# Designing a nanobody against Saposin-B-Val

Target, Saposin-B-Val: GDVCQDCIQMVTDLQNAVRTNSTFVEALVNHAKEECDRLGPGMADMCKNYISQYSEIAIQMMMHMQPKDICGLVGFCEEV

Starting nanobody, numbered sequentially: QVQLVESGGGMVQPGGSLRLSCAASGFTIRDYLMSWVRRAPGKGPEWVSTILSRSGSTSYADSVKGRFTISRDNAKNTLYLQMNSLKPEDTALYYCATLEVRGFPPSWHWGQGTQVTVSS

Modelled complex:
């Protein structure tokens, strides 16, 4: 389907999960840290540290943005 | 070199107002998401407000909505935060920040911060 609409639906679902599931944020952050291991030793630790440092800010910001604006920022939707 | 320099902090009584400025160099602020983030004593960083790149759409943390206004002057390459009805809870070091999404992983760039102290 439409990649922009798919992004909007995914972000909406993520926002709803954050609102309704008290452990969801922890699971999401841990998953992101595990993806850091793809970068190899050394870089993985730096990546995990950045996620630890910025995840709270990013989640607070994401929860206060409209899904279409988030999807515009990451490139799946056109910005106006 | 990317640089962000905050100014305009100071001491003010509860209910007072301050306007923070963030002079940016090394990049064009219109092309990037710009944010204000604050760090209160003994606490981790707290997101305050964001203005989106070209659209200029704004968002605010619930704790500041209605009291703070983020804005920018693209000709001066400067970001602003107008803070009204200040409360002691607003006491913090305020940082101007931009999110760099080019490259992997995405990263935040920060200034040195400007201190805001709200106390009677």

Every structure and outcome here is a computed prediction, with no binding measured.

## Arginine 30 to lysine, aspartate 31 to asparagine

Problem: What do these two CDR1 substitutions do?

Solution: Predicted affinity is about unchanged. Neither position holds a steady contact with the target, before or after. The starting sequence remains the parent, the best design so far.

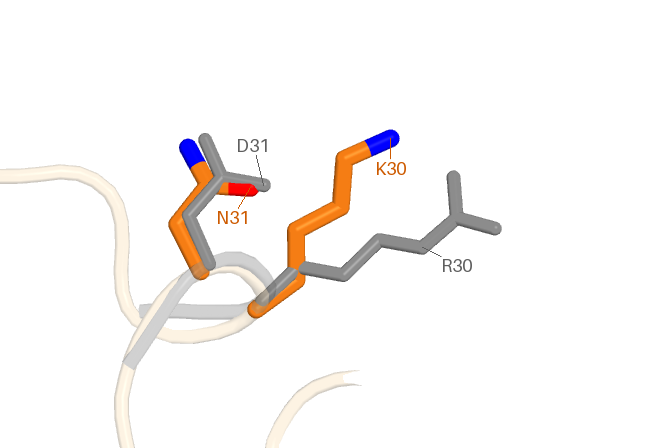
Arginine 30 to lysine and aspartate 31 to asparagine, old side chains gray and new orange, with no target residue (blue elsewhere) near enough to draw. Here and below, any dashes link polar atoms that lie close in one sampled model; the text follows the consensus of the predictions, so the two can differ.

## Serine 53 to histidine, serine 59 to leucine, tryptophan 108 to valine

Problem: What if two CDR2 residues grow while one in CDR3 shrinks?

Solution: The design is predicted to bind much like the parent, which stays. His53 makes no lasting contact, and position 59 moves from target His64 to Met65. Val108 keeps target Tyr54 but loses Ile57 and Met61, without evident net cost.

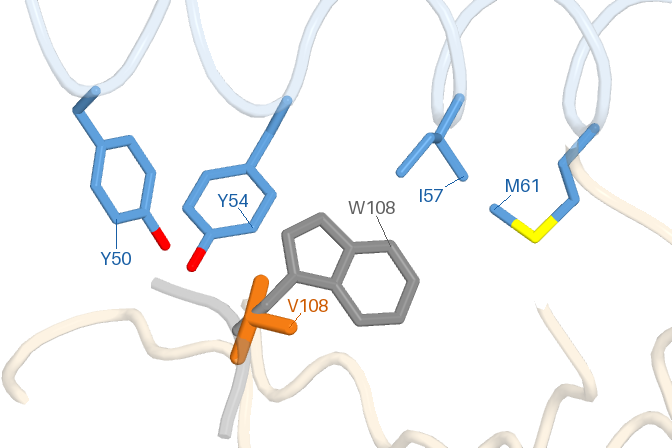
Tryptophan 108 to valine, with target Tyr50, Tyr54, Ile57 and Met61.

## Leucine 33 to lysine, serine 55 to isoleucine

Problem: How does a charge in CDR1 fare alongside a hydrophobic residue in CDR2?

Solution: Predicted affinity decreases sharply, and the parent stays. Ser55 only grazes target Val80, whereas Leu33 rests against target Met61 and Leu73. A charge on that hydrophobic patch may be costly, but the design cannot be placed reliably, and either substitution could be responsible.

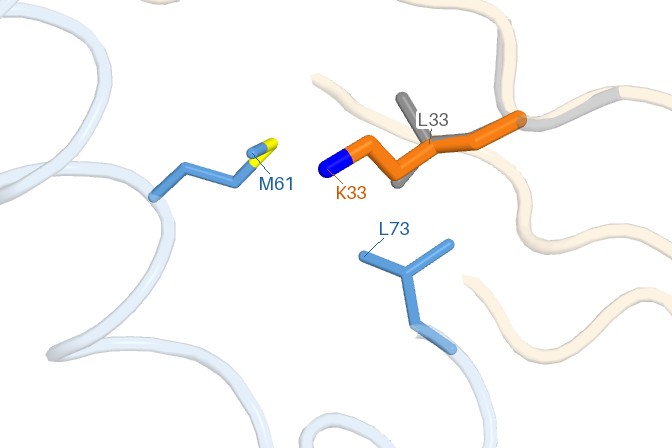
Leucine 33 to lysine, laid onto the parent's pose, with target Met61 and Leu73.

## Serine 55 to glutamate, serine 57 to tyrosine

Problem: What happens when CDR2 gains an acid and an aromatic ring?

Solution: This design is predicted to bind far more weakly and is dropped. The serines make little contact, and the new binding geometry is uncertain. Glu55 might repel nearby target Glu79, or Tyr57 might crowd the interface.

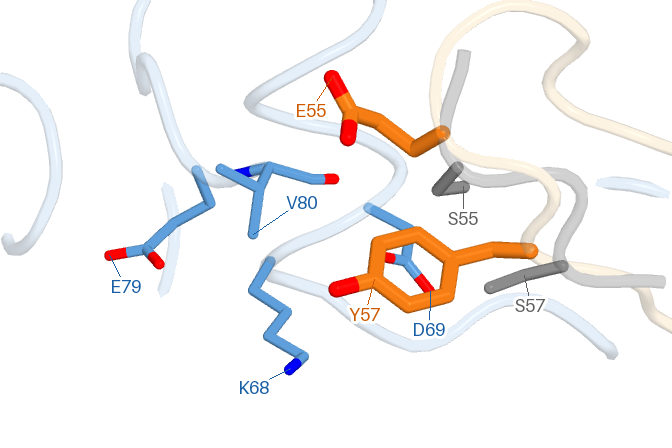
Serine 55 to glutamate and serine 57 to tyrosine, with target Lys68, Asp69, Glu79 and Val80.

## Leucine 33 to tryptophan, serine 57 to lysine

Problem: What comes of more bulk in CDR1 and a positive charge in CDR2?

Solution: Predicted affinity holds level, so the parent stays. Trp33 keeps target Met61 and Leu73 and adds Met65, Asp69 and Ile70. Lys57 forms a salt bridge with target Asp69 but lies near target Lys68, whose like charge may offset the gains.

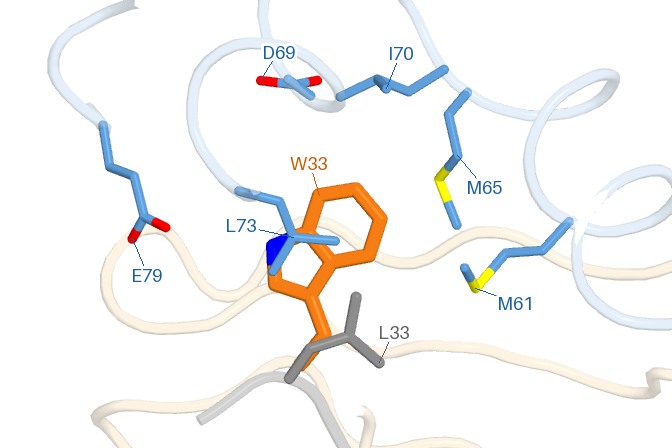
Leucine 33 to tryptophan, with target Met61, Met65, Asp69, Ile70 and Leu73.

## Serine 55 to tryptophan, serine 59 to tyrosine, leucine 99 to valine

Problem: How do two aromatics in CDR2 combine with a smaller CDR3 residue?

Solution: The design is predicted to bind more tightly and becomes the parent. Where Ser59 meets only target His64, Tyr59 also lies against Met65 and Asp69, hydrogen bonding to Asp69 and the Gln66 backbone. Trp55 covers target Glu79 and Val80, while position 99 remains out of contact. Tyrosine's ring and hydroxyl plausibly suit this partly polar surface, though no substitution is tested alone.

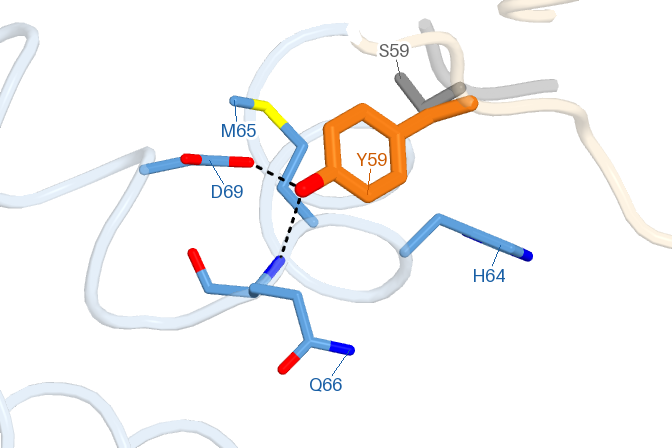
Serine 59 to tyrosine, with target His64, Met65, Gln66 and Asp69.

## Serine 57 to aspartate, proline 106 to threonine, serine 107 to threonine

Problem: What do an acid in CDR2 and two threonines in CDR3 bring?

Solution: Predicted affinity decreases greatly, and the parent stays. No dependable complex emerges. In the parent, Pro106 lies against target Tyr50 and makes a backbone hydrogen bond to it, Ser107 brushes the same residue, and Ser57 borders target Asp69. Losing proline's rigidity could matter, as could pairing two acids.

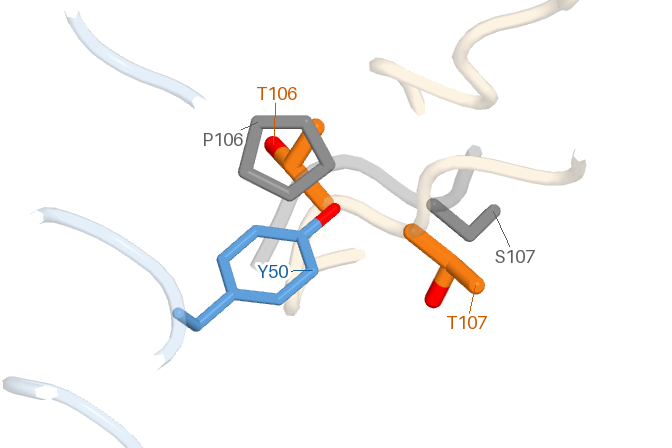
Proline 106 to threonine and serine 107 to threonine, with target Tyr50.

## Serine 57 to threonine, tyrosine 59 to valine

Problem: How does CDR2 respond to two small branched side chains?

Solution: The design is predicted to bind more weakly and is set aside. Thr57, like serine, only skims target Asp69. Val59 keeps target Met65 alone and loses both hydrogen bonds, which probably outweighs new CDR3 contacts with target Cys36, Cys47 and Tyr50.

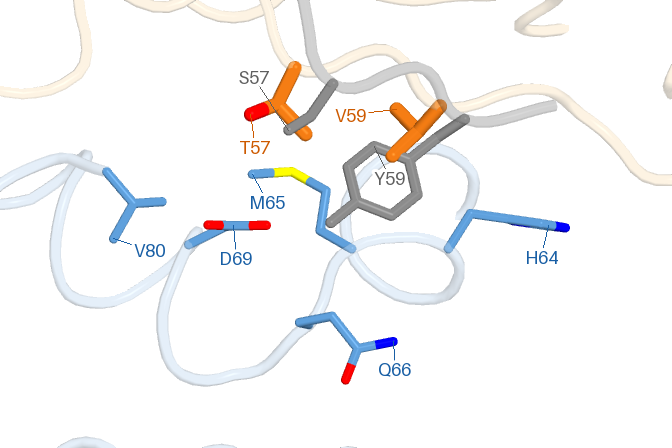
Tyrosine 59 to valine and serine 57 to threonine, with target His64, Met65, Gln66 and Asp69.

## Leucine 52 to tyrosine, arginine 54 to lysine, valine 99 to alanine

Problem: Where do these CDR2 and CDR3 substitutions lead?

Solution: Predicted affinity hardly moves, and the parent stays. Tyr52 trades target Met65 for Leu73 and hydrogen bonds to the target backbone at Gly72 and Leu73. Lys54 grazes target Glu79, and Ala99 makes no steady contact. Meanwhile Trp55 loses target Val80, so gains and losses may cancel.

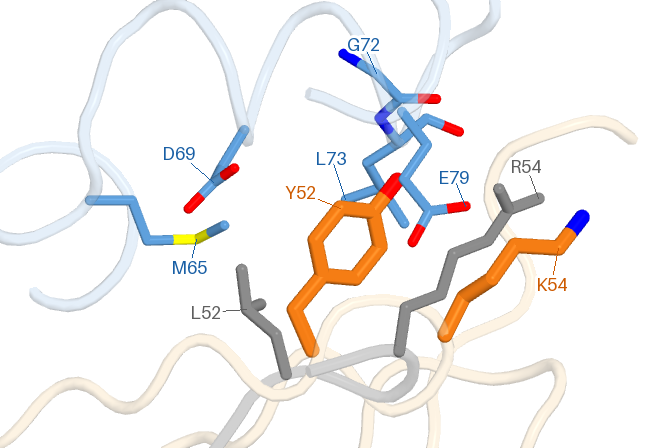
Leucine 52 to tyrosine and arginine 54 to lysine, with target Met65, Asp69, Gly72, Leu73 and Glu79.

## Arginine 102 to phenylalanine, proline 105 to leucine, tryptophan 108 to valine

Problem: What if all three substitutions fall in CDR3?

Solution: Binding is predicted to be similar, leaving the parent in place. Phe102 loses a faint contact with target Leu73, and Val108 retains only target Tyr54. Position 105 shifts from target Tyr50 to Met43 and Cys47, perhaps compensating.

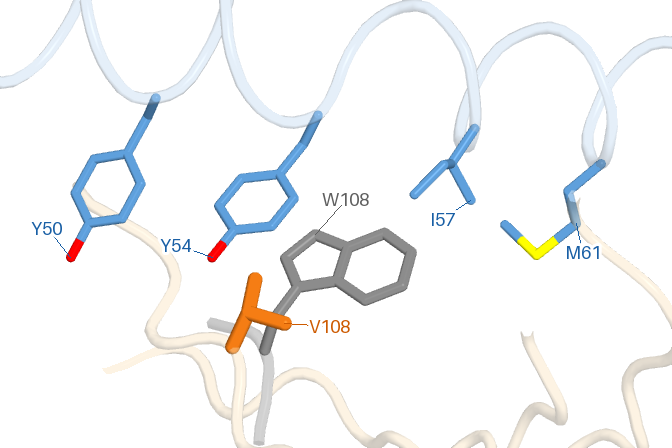
Tryptophan 108 to valine, with target Tyr50, Tyr54, Ile57 and Met61.

## Isoleucine 29 to leucine, aspartate 31 to histidine

Problem: What follows when CDR1 swaps isomers and gives up an acid?

Solution: Predicted affinity increases, making this the parent. Position 29 stays out of contact, and His31 only just reaches target Leu73 and Glu79. Elsewhere, Ser57 gains a hydrogen bond to target Asp69, and Trp108 replaces binder Thr50 against target Met61. Removing a negative charge near Glu79 may help, but the direct contacts explain little.

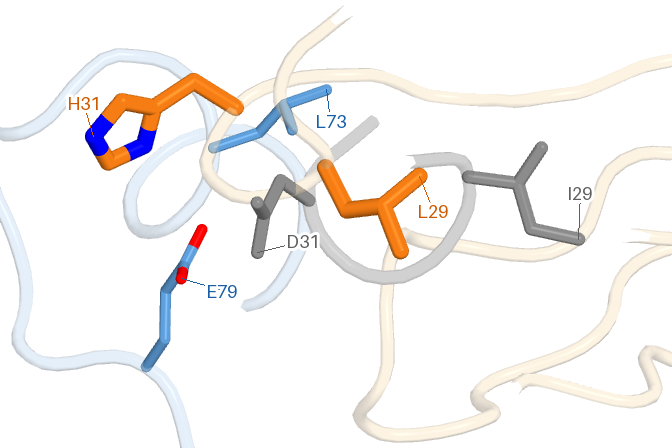
Aspartate 31 to histidine and isoleucine 29 to leucine, the old binder laid onto the new pose, with target Leu73 and Glu79.

## Histidine 31 to asparagine, tyrosine 59 to serine

Problem: What happens when smaller polar groups replace both rings?

Solution: The design is predicted to bind far more weakly, so the parent stays. Asn31 loses a slight contact with target Glu79. Ser59 reaches only target His64, and the hydrogen bonds from binder positions 57 and 59 vanish, probably the larger loss.

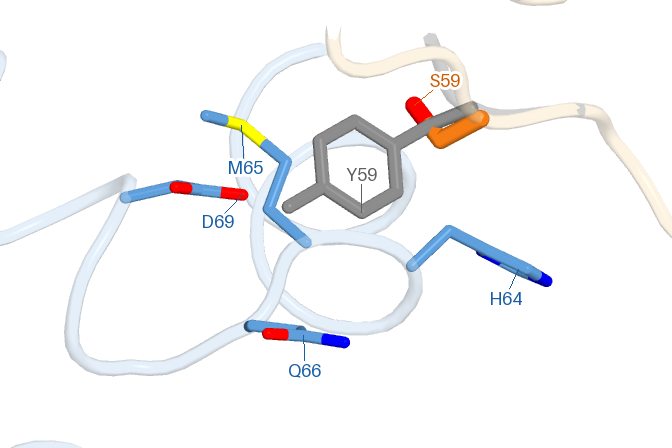
Tyrosine 59 to serine, with target His64, Met65, Gln66 and Asp69.

## Tyrosine 59 to leucine, proline 106 to isoleucine

Problem: How do aliphatic replacements fare at these CDR2 and CDR3 positions?

Solution: Predicted affinity decreases steeply, and neither is kept. The design finds no convincing placement. Leucine cannot reproduce tyrosine's hydrogen bonds to target Gln66 and Asp69, and Ile106 may disturb the backbone that meets target Tyr50.

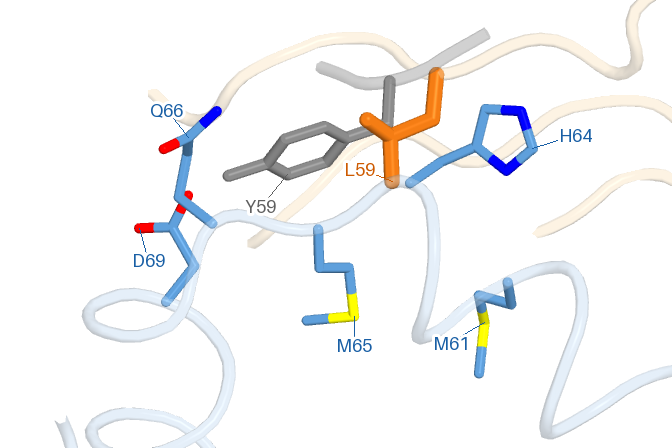
Tyrosine 59 to leucine, with target Met61, His64, Met65, Gln66 and Asp69.

## Serine 57 to aspartate, valine 101 to glutamine

Problem: What does greater polarity in CDR2 and CDR3 do?

Solution: Much weaker binding is predicted, with no trustworthy geometry, and the parent stays. Asp57 would turn a hydrogen bond partner of target Asp69 into a like charge. Gln101 would put an amide where valine meets the target's hydrophobic Leu73 and Val74. Either could explain the decrease.

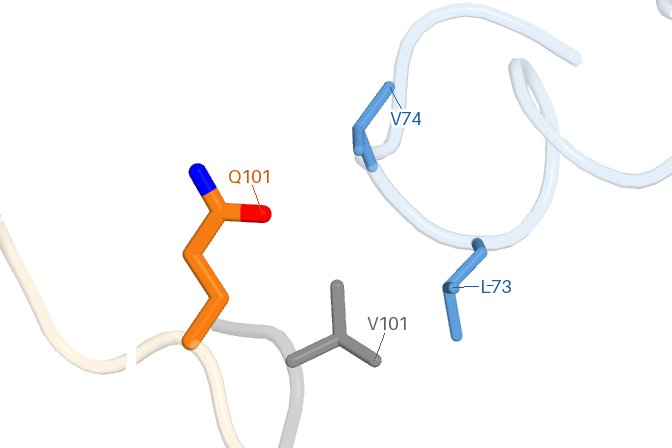
Valine 101 to glutamine, with target Leu73 and Val74.

## Serine 57 to lysine, tyrosine 59 to phenylalanine

Problem: What if CDR2 gains a positive charge and its tyrosine loses the hydroxyl?

Solution: The design is predicted to bind more weakly and is not kept. Lys57 forms a salt bridge with target Asp69. Phe59 still touches target Met65 and Asp69 but loses His64, Gln66 and both hydrogen bonds. Since an earlier design tolerates Lys57, the missing hydroxyl is the likelier cause.

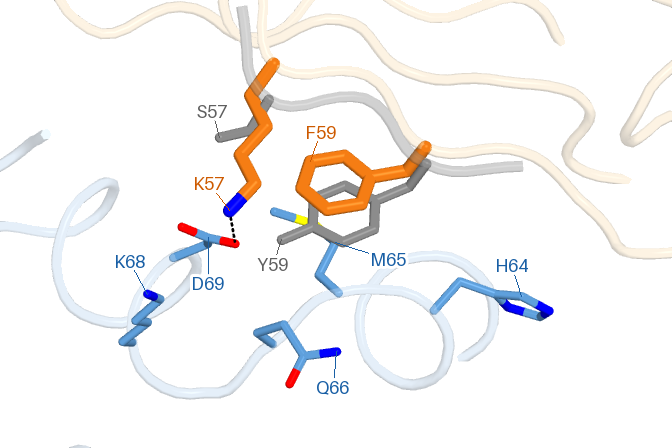
Tyrosine 59 to phenylalanine and serine 57 to lysine, with target His64, Met65, Gln66, Lys68 and Asp69.

## Tyrosine 59 to isoleucine, arginine 102 to asparagine

Problem: What results from shortening both side chains?

Solution: A large decrease in predicted affinity leaves the parent standing. Ile59 touches only target His64. Asn102 gives up arginine's contact with target Val74 and its hydrogen bonds to the Gly72 and Leu73 backbone. Both losses may contribute.

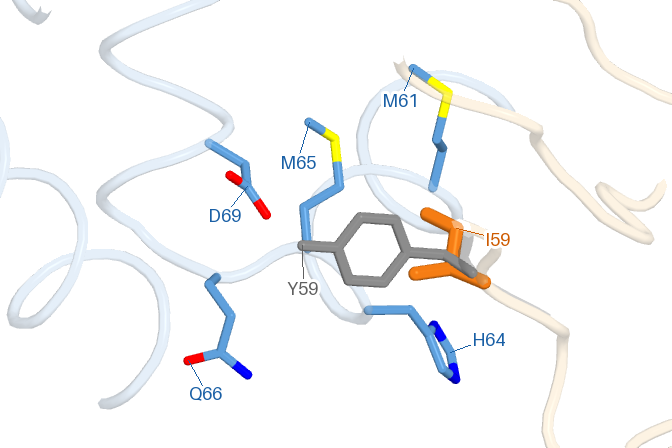
Tyrosine 59 to isoleucine, with target Met61, His64, Met65, Gln66 and Asp69.

## Tryptophan 55 to serine, serine 107 to glutamate

Problem: What happens when CDR2 regains a serine and CDR3 takes an acid?

Solution: The design is predicted to bind more tightly, and both substitutions are kept. Ser55 retains target Val80 but loses Glu79, while position 107 has no stable contact either way. These contacts do not explain the gain.

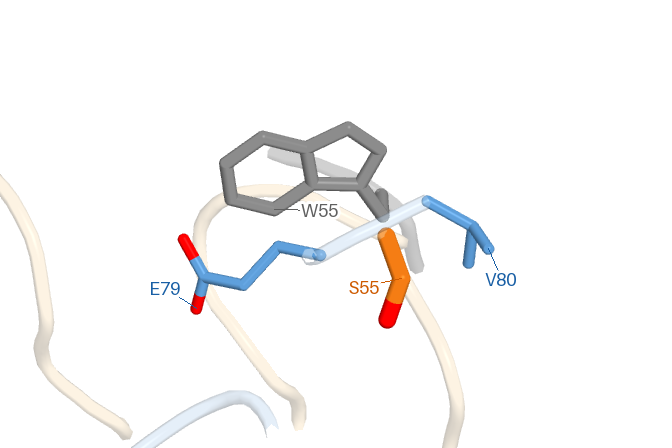
Tryptophan 55 to serine, with target Glu79 and Val80.

## What the target wants

This last design is the best overall: QVQLVESGGGMVQPGGSLRLSCAASGFTLRHYLMSWVRRAPGKGPEWVSTILSRSGSTYYADSVKGRFTISRDNAKNTLYLQMNSLKPEDTALYYCATVEVRGFPPEWHWGQGTQVTVSS

It carries Leu29, His31, Tyr59, Val99 and Glu107 and is predicted to bind far more tightly than the start, with moderate confidence in the modelled interface.

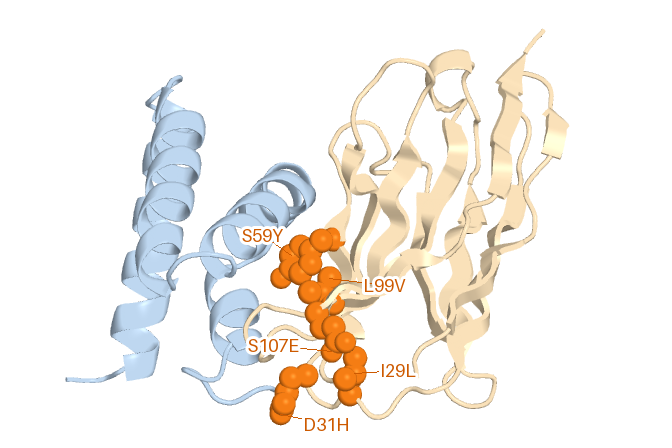
The final complex, target pale blue and binder pale orange, with side chains that differ from the start as orange spheres.

The predictions favor tyrosine at binder position 59, lying on target His64 and Met65 and hydrogen bonding to Gln66 and Asp69. Every design that replaces it fares worse, though always with a second substitution. Nearby, they favor a small hydrogen bond donor, Ser57, facing target Asp69, while binder His31 and Arg54 meet target Glu79.

They also favor hydrophobic cover for the target's helices. Binder Val37, Pro45, Trp47, Trp108 and Trp110 together cover target Tyr54, Ile57 and Met61, and binder Leu52 and Val101 meet target Leu73. In CDR3, Arg102 bonds to the target backbone and Pro106 to target Tyr50.

The predictions disfavor designs with acids at binder positions 55 or 57, lysine at 33, glutamine at 101 or a replacement for Pro106, although none of these is tested alone. Extra contacts by themselves do not reliably increase predicted affinity.